Target: coiled coil domain-containing protein from Acidobacteriota.

Target sequence: MFEKRKAYESNLEAQLAMWKADIDVLRAKAGRAEVSAKVQYDKTIDSLERTHAEAGQRLHSLQEAGDETWESLKTGTEKAWTELRDLFHHSRGKH

Starting nanobody, numbered sequentially along the chain: QVQLVESGGGLVQPGGSLRLSCAASGSIFDFIYMGWYRQAPGKQRELVAHISIAGITNYADSVKGRFTISRDNAKNTVYLQMNSLKPEDTAVYYCNERDILYFDFLGLGGEPEGSWGQGTQVTVSS

Structure prediction before any mutation:
């Protein structure tokens, strides 16, 4: 149980770190974008950052949870990962 | 919706090299995680390589050390440099969007979101 928990949490932490690197690249590009493209980039990056921060808060809660609570928090954490994926797909100009 | 066109395939001898190109059109290429896939006759399409927005790459074990994925956002293009080609690499190669879940251990990832193009044929034979 502890080994599975720790491996699961470490994988989530690694995923968040890789997403942070991507978001940082996107923010740097937004600083260099032309005005029309900048508006789209800024909206997308703001949404990604907010959702990334929420995912981080959920991971922190998961890491501190006792065994009984951990399973229920796991489901909410996975929903946050799905939400971030969905926000990213939405931002690609589906209209 | 992003449109993707593969090119650069051909016939080469074992040990040869090819560079595949995936030209993307659309307004948000910078936000697209990209993957190269291949499908040999009678087999399922498989992921060969993928690249993140930040340029982080991953490869199938069968091609690691021989293939290199890269992207040029100024040209909206992703490349697959294939070196030391083997007959086993014979397939139609496709590019597509990849899910941003780097680790599919959650079971939340799925098939690529984009439509499959026609692909580009790579044939490695003596």

All structures and binding effects described here are computed predictions, not measurements.

## Phe105→Met

Problem: Phe105, in the binder's CDR3 loop, rests against target Tyr8, Asn11 and Leu12. What does Phe105→Met do?

Solution: The mutation is predicted to weaken binding and is dropped. The variant cannot be placed reliably on the target, so no contacts are available to explain why.

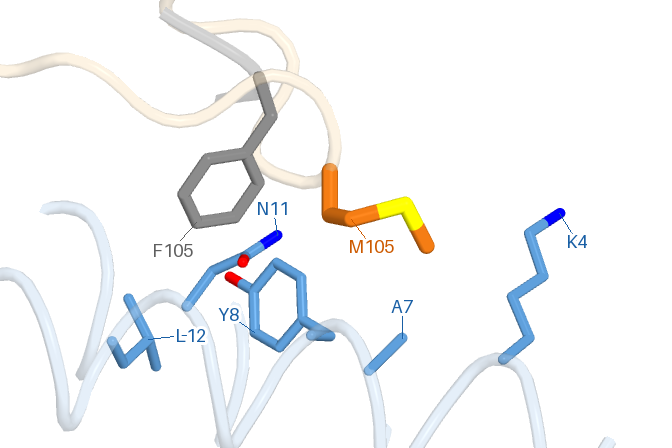
Phe105→Met near target Tyr8, Asn11 and Leu12, with the old side chain gray, the new one orange and target residues blue. Here and below, any dashes link polar atoms that lie close in one sampled model; a bond that most other predictions lack is treated as absent in the text.

## Glu113→Leu

Problem: Binder Glu113, in CDR3, forms a salt bridge with Lys94 in a target loop. How does Glu113→Leu fare?

Solution: It is predicted to strengthen binding and is kept. Leu113 lies against target His89, and the binder shifts, adding contacts with target Met18, Gln40 and Leu48. Packing on a helix may be worth more here than a charge pair with a loop.

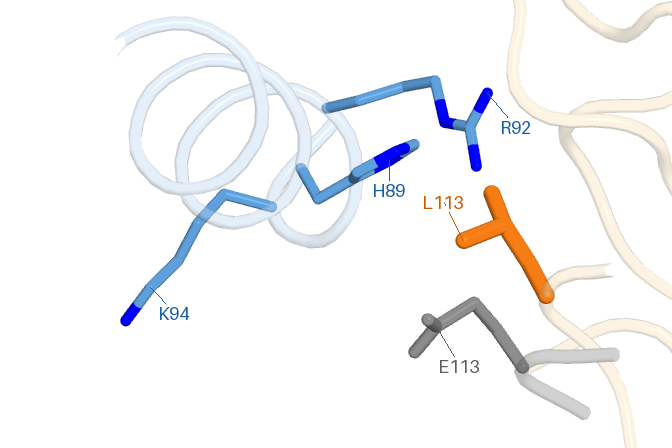
Glu113→Leu with target His89, Arg92 and Lys94.

## Asp99→Asn + Phe105→Ile

Problem: In CDR3, Asp99 hydrogen-bonds to target His89, and Phe105 now touches target Tyr8. What follows from Asp99→Asn + Phe105→Ile?

Solution: This is a much poorer predicted binder than the best design so far, and neither mutation stays. Asn99 bonds to the backbone of target Arg85 instead, while Ile105 touches Tyr8 and Leu12. Losing the charge, the aromatic ring or both could be responsible.

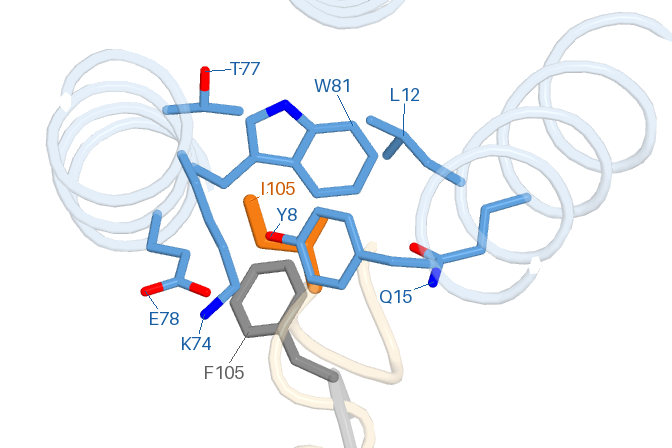
Phe105→Ile near target Tyr8, Leu12 and Trp81, with the old binder overlaid on the new pose.

## Phe31→Leu

Problem: Phe31, in CDR1, sits among target Leu26, Gln40, Tyr41 and Thr44. What is the effect of Phe31→Leu?

Solution: The change is computed to be favorable and is carried forward. Leucine keeps the same partners, and binder Ile28 gains contact with target Ala37 and Gln40. A smaller hydrophobic side chain probably lets the loop settle closer.

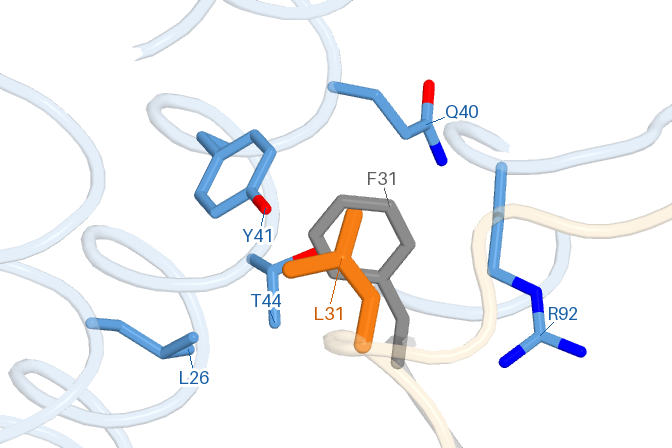
Phe31→Leu among target Leu26, Gln40, Tyr41 and Thr44.

## Arg98→His + Phe103→Thr

Problem: In CDR3, Arg98 has no consistent target partner, while Phe103 touches target Asn11, Leu12, Gln15 and Trp81. How does Arg98→His + Phe103→Thr compare?

Solution: The variant is a better predicted binder and becomes the best design so far. His98 also lacks a consistent partner. Thr103 retains Gln15 and Trp81, binder Phe105 takes over Asn11 and Leu12, and binder Leu101 gains target Trp19. Threonine may make room for its neighbors, though neither mutation can be credited alone.

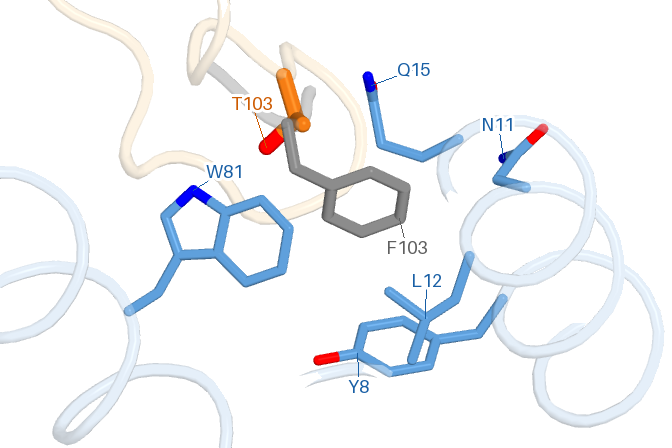
Phe103→Thr beside target Asn11, Leu12, Gln15 and Trp81.

## Tyr102→Asn

Problem: Tyr102, in CDR3, only grazes target Gln15. What happens with Tyr102→Asn?

Solution: Binding is predicted to weaken, so tyrosine stays. Asn102 hydrogen-bonds to target Arg85, but binder Leu106 and Leu108 lose their respective contacts with target Trp81 and Glu78. The new bond may come at the expense of packing further along the loop.

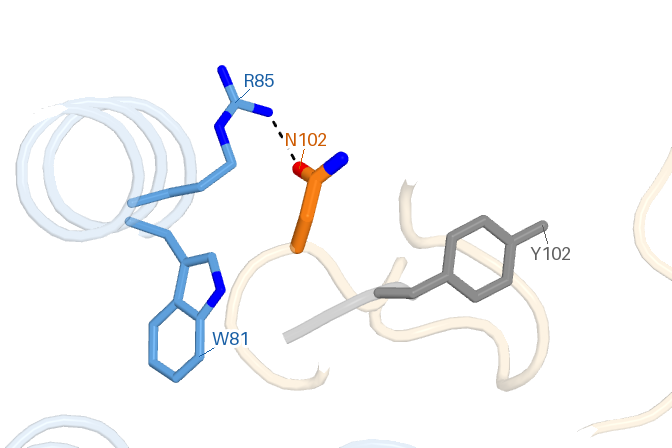
Tyr102→Asn with target Trp81 and Arg85.

## Leu31→Phe + Ser52→Val

Problem: Binder Leu31 contacts target Leu26, Gln40, Tyr41 and Thr44, while Ser52, in CDR2, touches target Met18 and hydrogen-bonds to Asp22. What does Leu31→Phe + Ser52→Val do?

Solution: The pair is computed to be highly unfavorable and is discarded. No dependable pose emerges. Undoing the earlier gain at position 31 and putting a nonpolar valine beside Asp22 could both contribute.

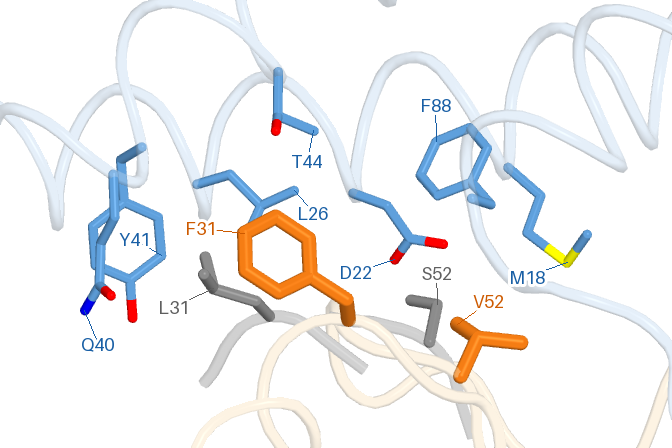
Leu31→Phe + Ser52→Val with target Met18, Asp22, Leu26 and Tyr41.

## Ser52→Thr

Problem: Binder Ser52 meets target Met18 and bonds to Asp22. How does Ser52→Thr, which adds a methyl group, fare?

Solution: Predicted binding is about the same, and serine remains. Thr52 only brushes those residues, and binder Tyr33 loses contact with Met18. This suggests that the serine's hydrogen bond is dispensable, perhaps because other binder groups also engage Asp22.

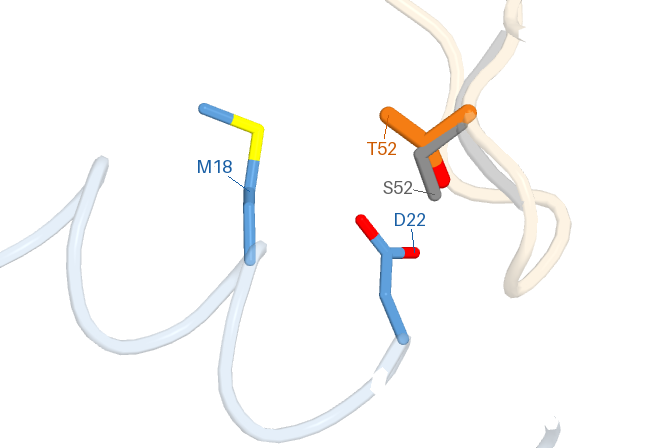
Ser52→Thr beside target Met18 and Asp22.

## Asn58→Lys

Problem: Asn58, in CDR2, makes only glancing contact with target Met18. What comes of Asn58→Lys?

Solution: The mutation is computed to be roughly neutral and is not adopted. Lys58 rests on Met18, while binder Leu108 loses target Glu78. Extra contact at this edge of the interface seems to add little.

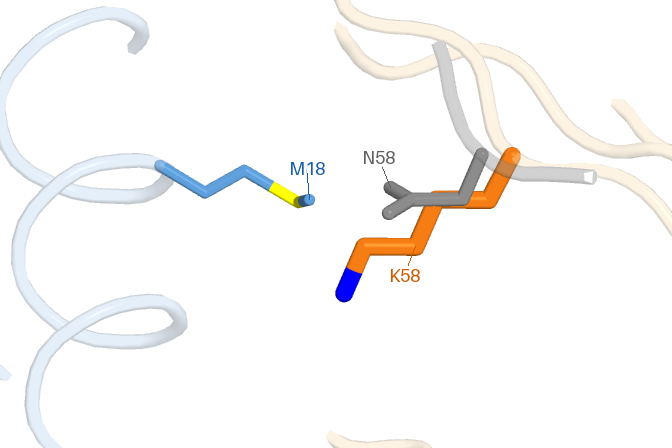
Asn58→Lys next to target Met18.

## Ile100→Thr + Leu106→Thr

Problem: In CDR3, Ile100 lies against target Trp19 and Phe88, and Leu106 against target Tyr8, Glu78 and Trp81. What is the effect of Ile100→Thr + Leu106→Thr?

Solution: Together they are predicted to weaken binding greatly, and both are dropped. That packing disappears, leaving backbone hydrogen bonds from Thr100 to target Gln15 and Trp19 and from Thr106 to Asn11. Small polar side chains probably cover these aromatic surfaces poorly, but the two effects cannot be separated here.

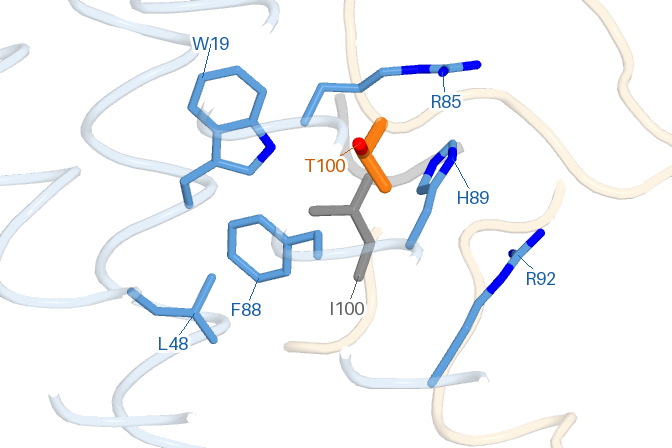
Ile100→Thr near target Trp19, Leu48 and Phe88.

## Asp30→His

Problem: Asp30, in CDR1, forms a salt bridge with target Lys29 and a hydrogen bond with Tyr41. How does Asp30→His compare?

Solution: The result is a far poorer predicted binder, so aspartate stays. The binder shifts, His30 lands on target Arg92, and binder Ile28 leaves target Ala37 and Gln40. The lost charge pair and hydrogen bond likely help position CDR1.

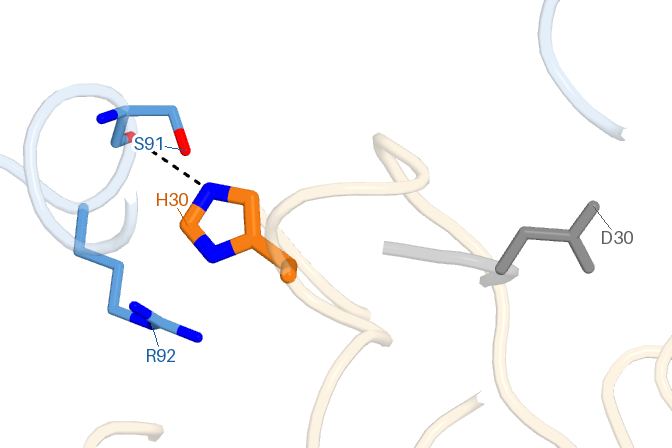
Asp30→His near target Ser91 and Arg92, with the old binder overlaid on the new pose.

## Ile53→Pro

Problem: Ile53, in CDR2, touches target Asp22 and Leu26, and its backbone hydrogen-bonds to Asp22. What does Ile53→Pro do?

Solution: It is computed to be strongly unfavorable and is set aside. The pose is too uncertain to read contacts from. Proline lacks a backbone amide hydrogen, so it plausibly removes the bond to Asp22 and may distort the loop.

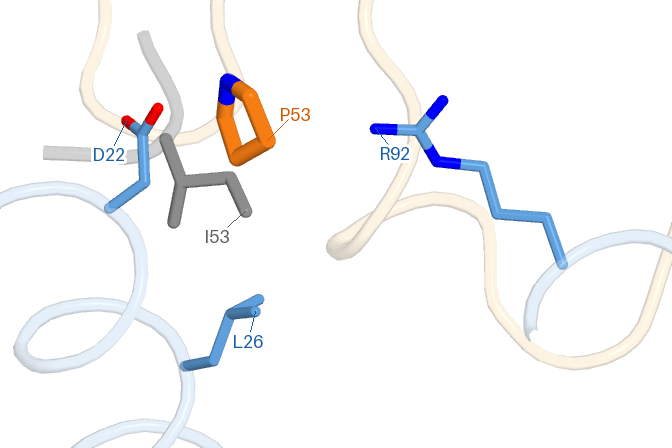
Ile53→Pro with target Asp22, Leu26 and Arg92.

## Asp30→Asn

Problem: Binder Asp30 pairs with target Lys29 and bonds to Tyr41. What happens with Asp30→Asn, similar in shape but uncharged?

Solution: Binding is predicted to weaken sharply, and the mutation is rejected. Asn30 hydrogen-bonds to Lys29 but loses the salt bridge and Tyr41, while binder Ile28 comes away from target Ala37, Gln40 and Tyr41. Taken with the histidine variant, this points to a need for the negative charge.

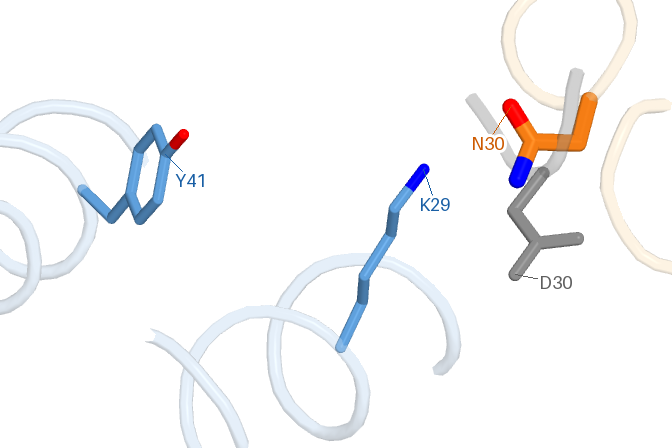
Asp30→Asn beside target Lys29 and Tyr41.

## Phe105→Tyr

Problem: Binder Phe105 sits on target Tyr8, Asn11 and Leu12. How does Phe105→Tyr, which adds a hydroxyl, fare?

Solution: This variant is a poorer predicted binder and is not kept. Tyr105 leaves Tyr8 and Leu12 for target Ala14, Gln15 and Met18, still touching Asn11 and adding a backbone hydrogen bond to it. The original site may not accommodate a polar tip on the ring.

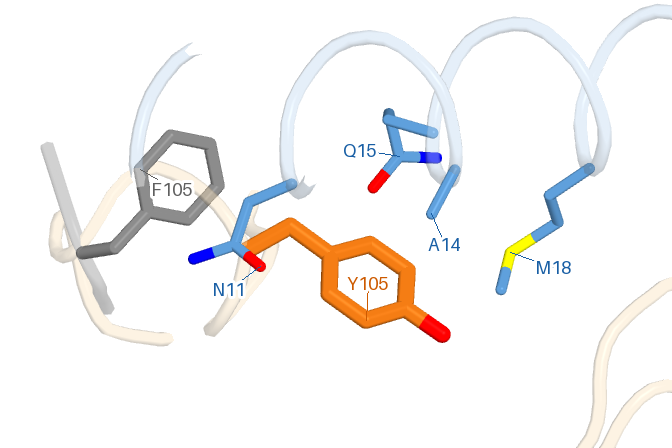
Phe105→Tyr near target Asn11, Ala14, Gln15 and Met18, with the old binder overlaid on the new pose.

## Ile53→Leu

Problem: Binder Ile53 fits against target Asp22 and Leu26. What follows from switching to its isomer, Ile53→Leu?

Solution: The swap is computed to be unfavorable, so isoleucine remains. Leu53 keeps both partners and the backbone bond, but binder Ala54 no longer packs against Asp22, and binder Leu108 loses target Glu78. Isoleucine's branching may support the local loop shape, although the contacts at position 53 do not explain the difference.

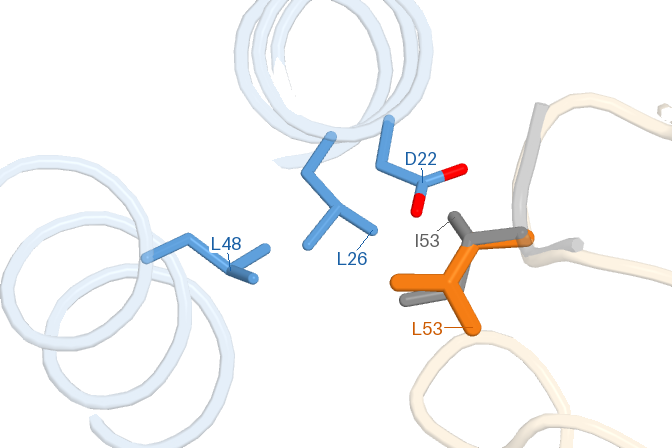
Ile53→Leu with target Asp22, Leu26 and Leu48.

## Glu111→Tyr

Problem: Glu111, in CDR3, hardly reaches target Arg85. What is the effect of Glu111→Tyr?

Solution: It is predicted to weaken binding substantially and is dropped. Tyr111 leans on Arg85, but binder Tyr33 and Ser52 lose target Met18, and binder Ile53 loses its backbone bond to Asp22. Fitting the ring may disturb the other loops, and removing a negative charge near arginine could also matter.

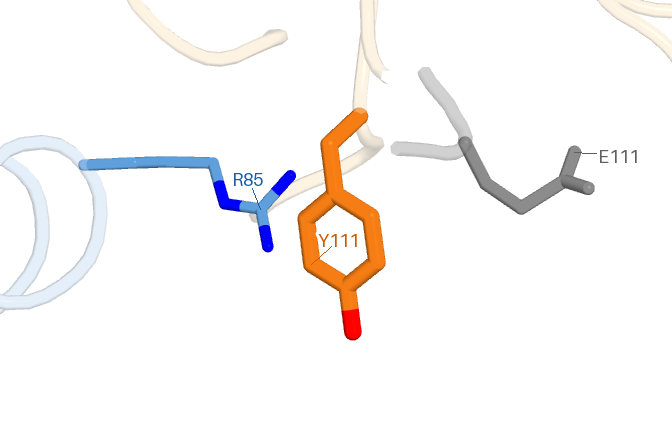
Glu111→Tyr next to target Arg85.

## Ile100→Lys

Problem: Binder Ile100 touches target Trp19 and Phe88, with a backbone hydrogen bond to Trp19. How does Ile100→Lys compare?

Solution: Predicted binding is essentially unchanged, and isoleucine is retained. Lys100 keeps the backbone bond without the packing. That packing therefore seems dispensable, which hints, without proving it, that Leu106→Thr contributes to the earlier double mutation's loss.

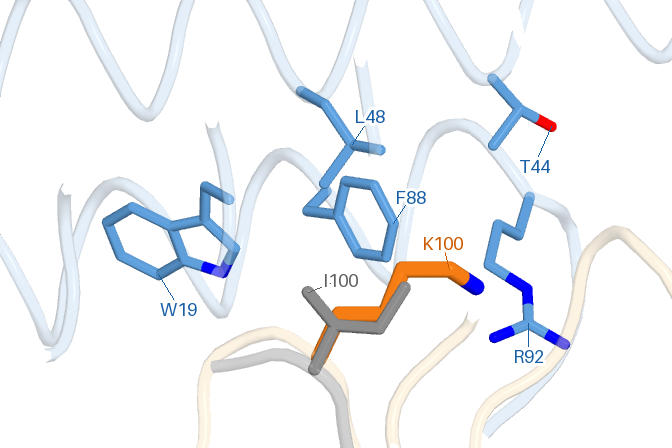
Ile100→Lys near target Trp19, Leu48 and Phe88.

## Leu101→Arg

Problem: Leu101, in CDR3, nestles among target Trp19, Trp81, Arg85 and Phe88. What does Leu101→Arg do?

Solution: The variant is a much poorer predicted binder and is discarded. Arg101 keeps Phe88 and a backbone bond to Trp81 and reaches target Thr51, but loses the other packing. Binder Asp99 also loses its salt bridge to Arg85. A positive charge probably suits neither the aromatic pocket nor the neighboring arginine.

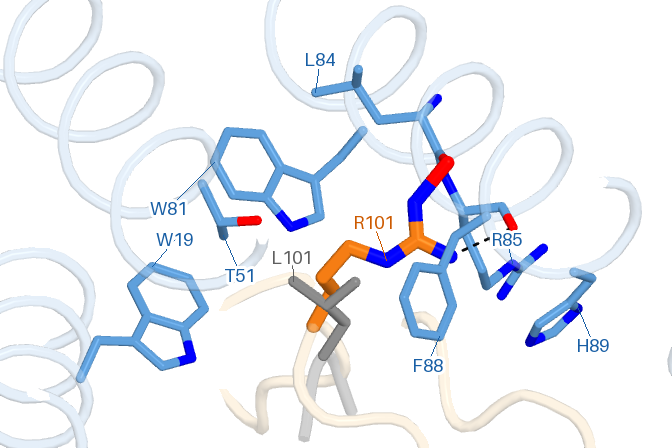
Leu101→Arg among target Trp19, Thr51, Trp81, Arg85 and Phe88.

## What the predictions favor

The best design overall carries Phe31→Leu + Arg98→His + Phe103→Thr + Glu113→Leu and is a far better predicted binder than the starting nanobody, with a confidently modelled interface.

Final sequence: QVQLVESGGGLVQPGGSLRLSCAASGSIFDLIYMGWYRQAPGKQRELVAHISIAGITNYADSVKGRFTISRDNAKNTVYLQMNSLKPEDTAVYYCNEHDILYTDFLGLGGEPLGSWGQGTQVTVSS

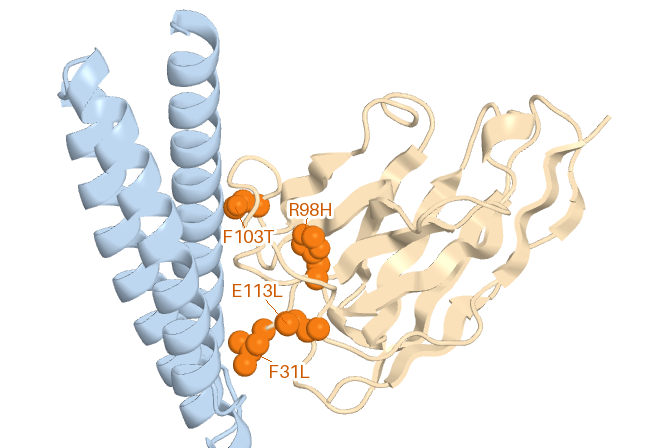
The final complex, with the target pale blue, the binder pale orange and side chains that differ from the start as orange spheres.

The predictions favor a binder that combines hydrophobic packing along the target's helices with a few polar anchors. In CDR1, that means negatively charged Asp30 facing target Lys29 and Tyr41, and leucine rather than phenylalanine at position 31. Target Asp22 takes hydrogen bonds from binder Tyr33, Ser52 and the backbone of Ile53 and Ala54, with isoleucine preferred over leucine or proline at 53.

In CDR3, they favor nonpolar side chains: Leu101 among target Trp19, Trp81 and Phe88, Phe105 on Tyr8 and Leu12, Leu113 on His89, and probably Leu106 on Tyr8 and Trp81. Support for binder His98, Asp99 and Thr103 comes only from paired mutations. Binder positions 52, 58 and 100 each tolerate a substitution without gain.

The changes to avoid, by these predictions, are neutralizing binder Asp30, putting arginine at 101, replacing Phe105 even with similar residues, and gaining a contact with target Arg85 from position 102 or 111 at the cost of contacts elsewhere.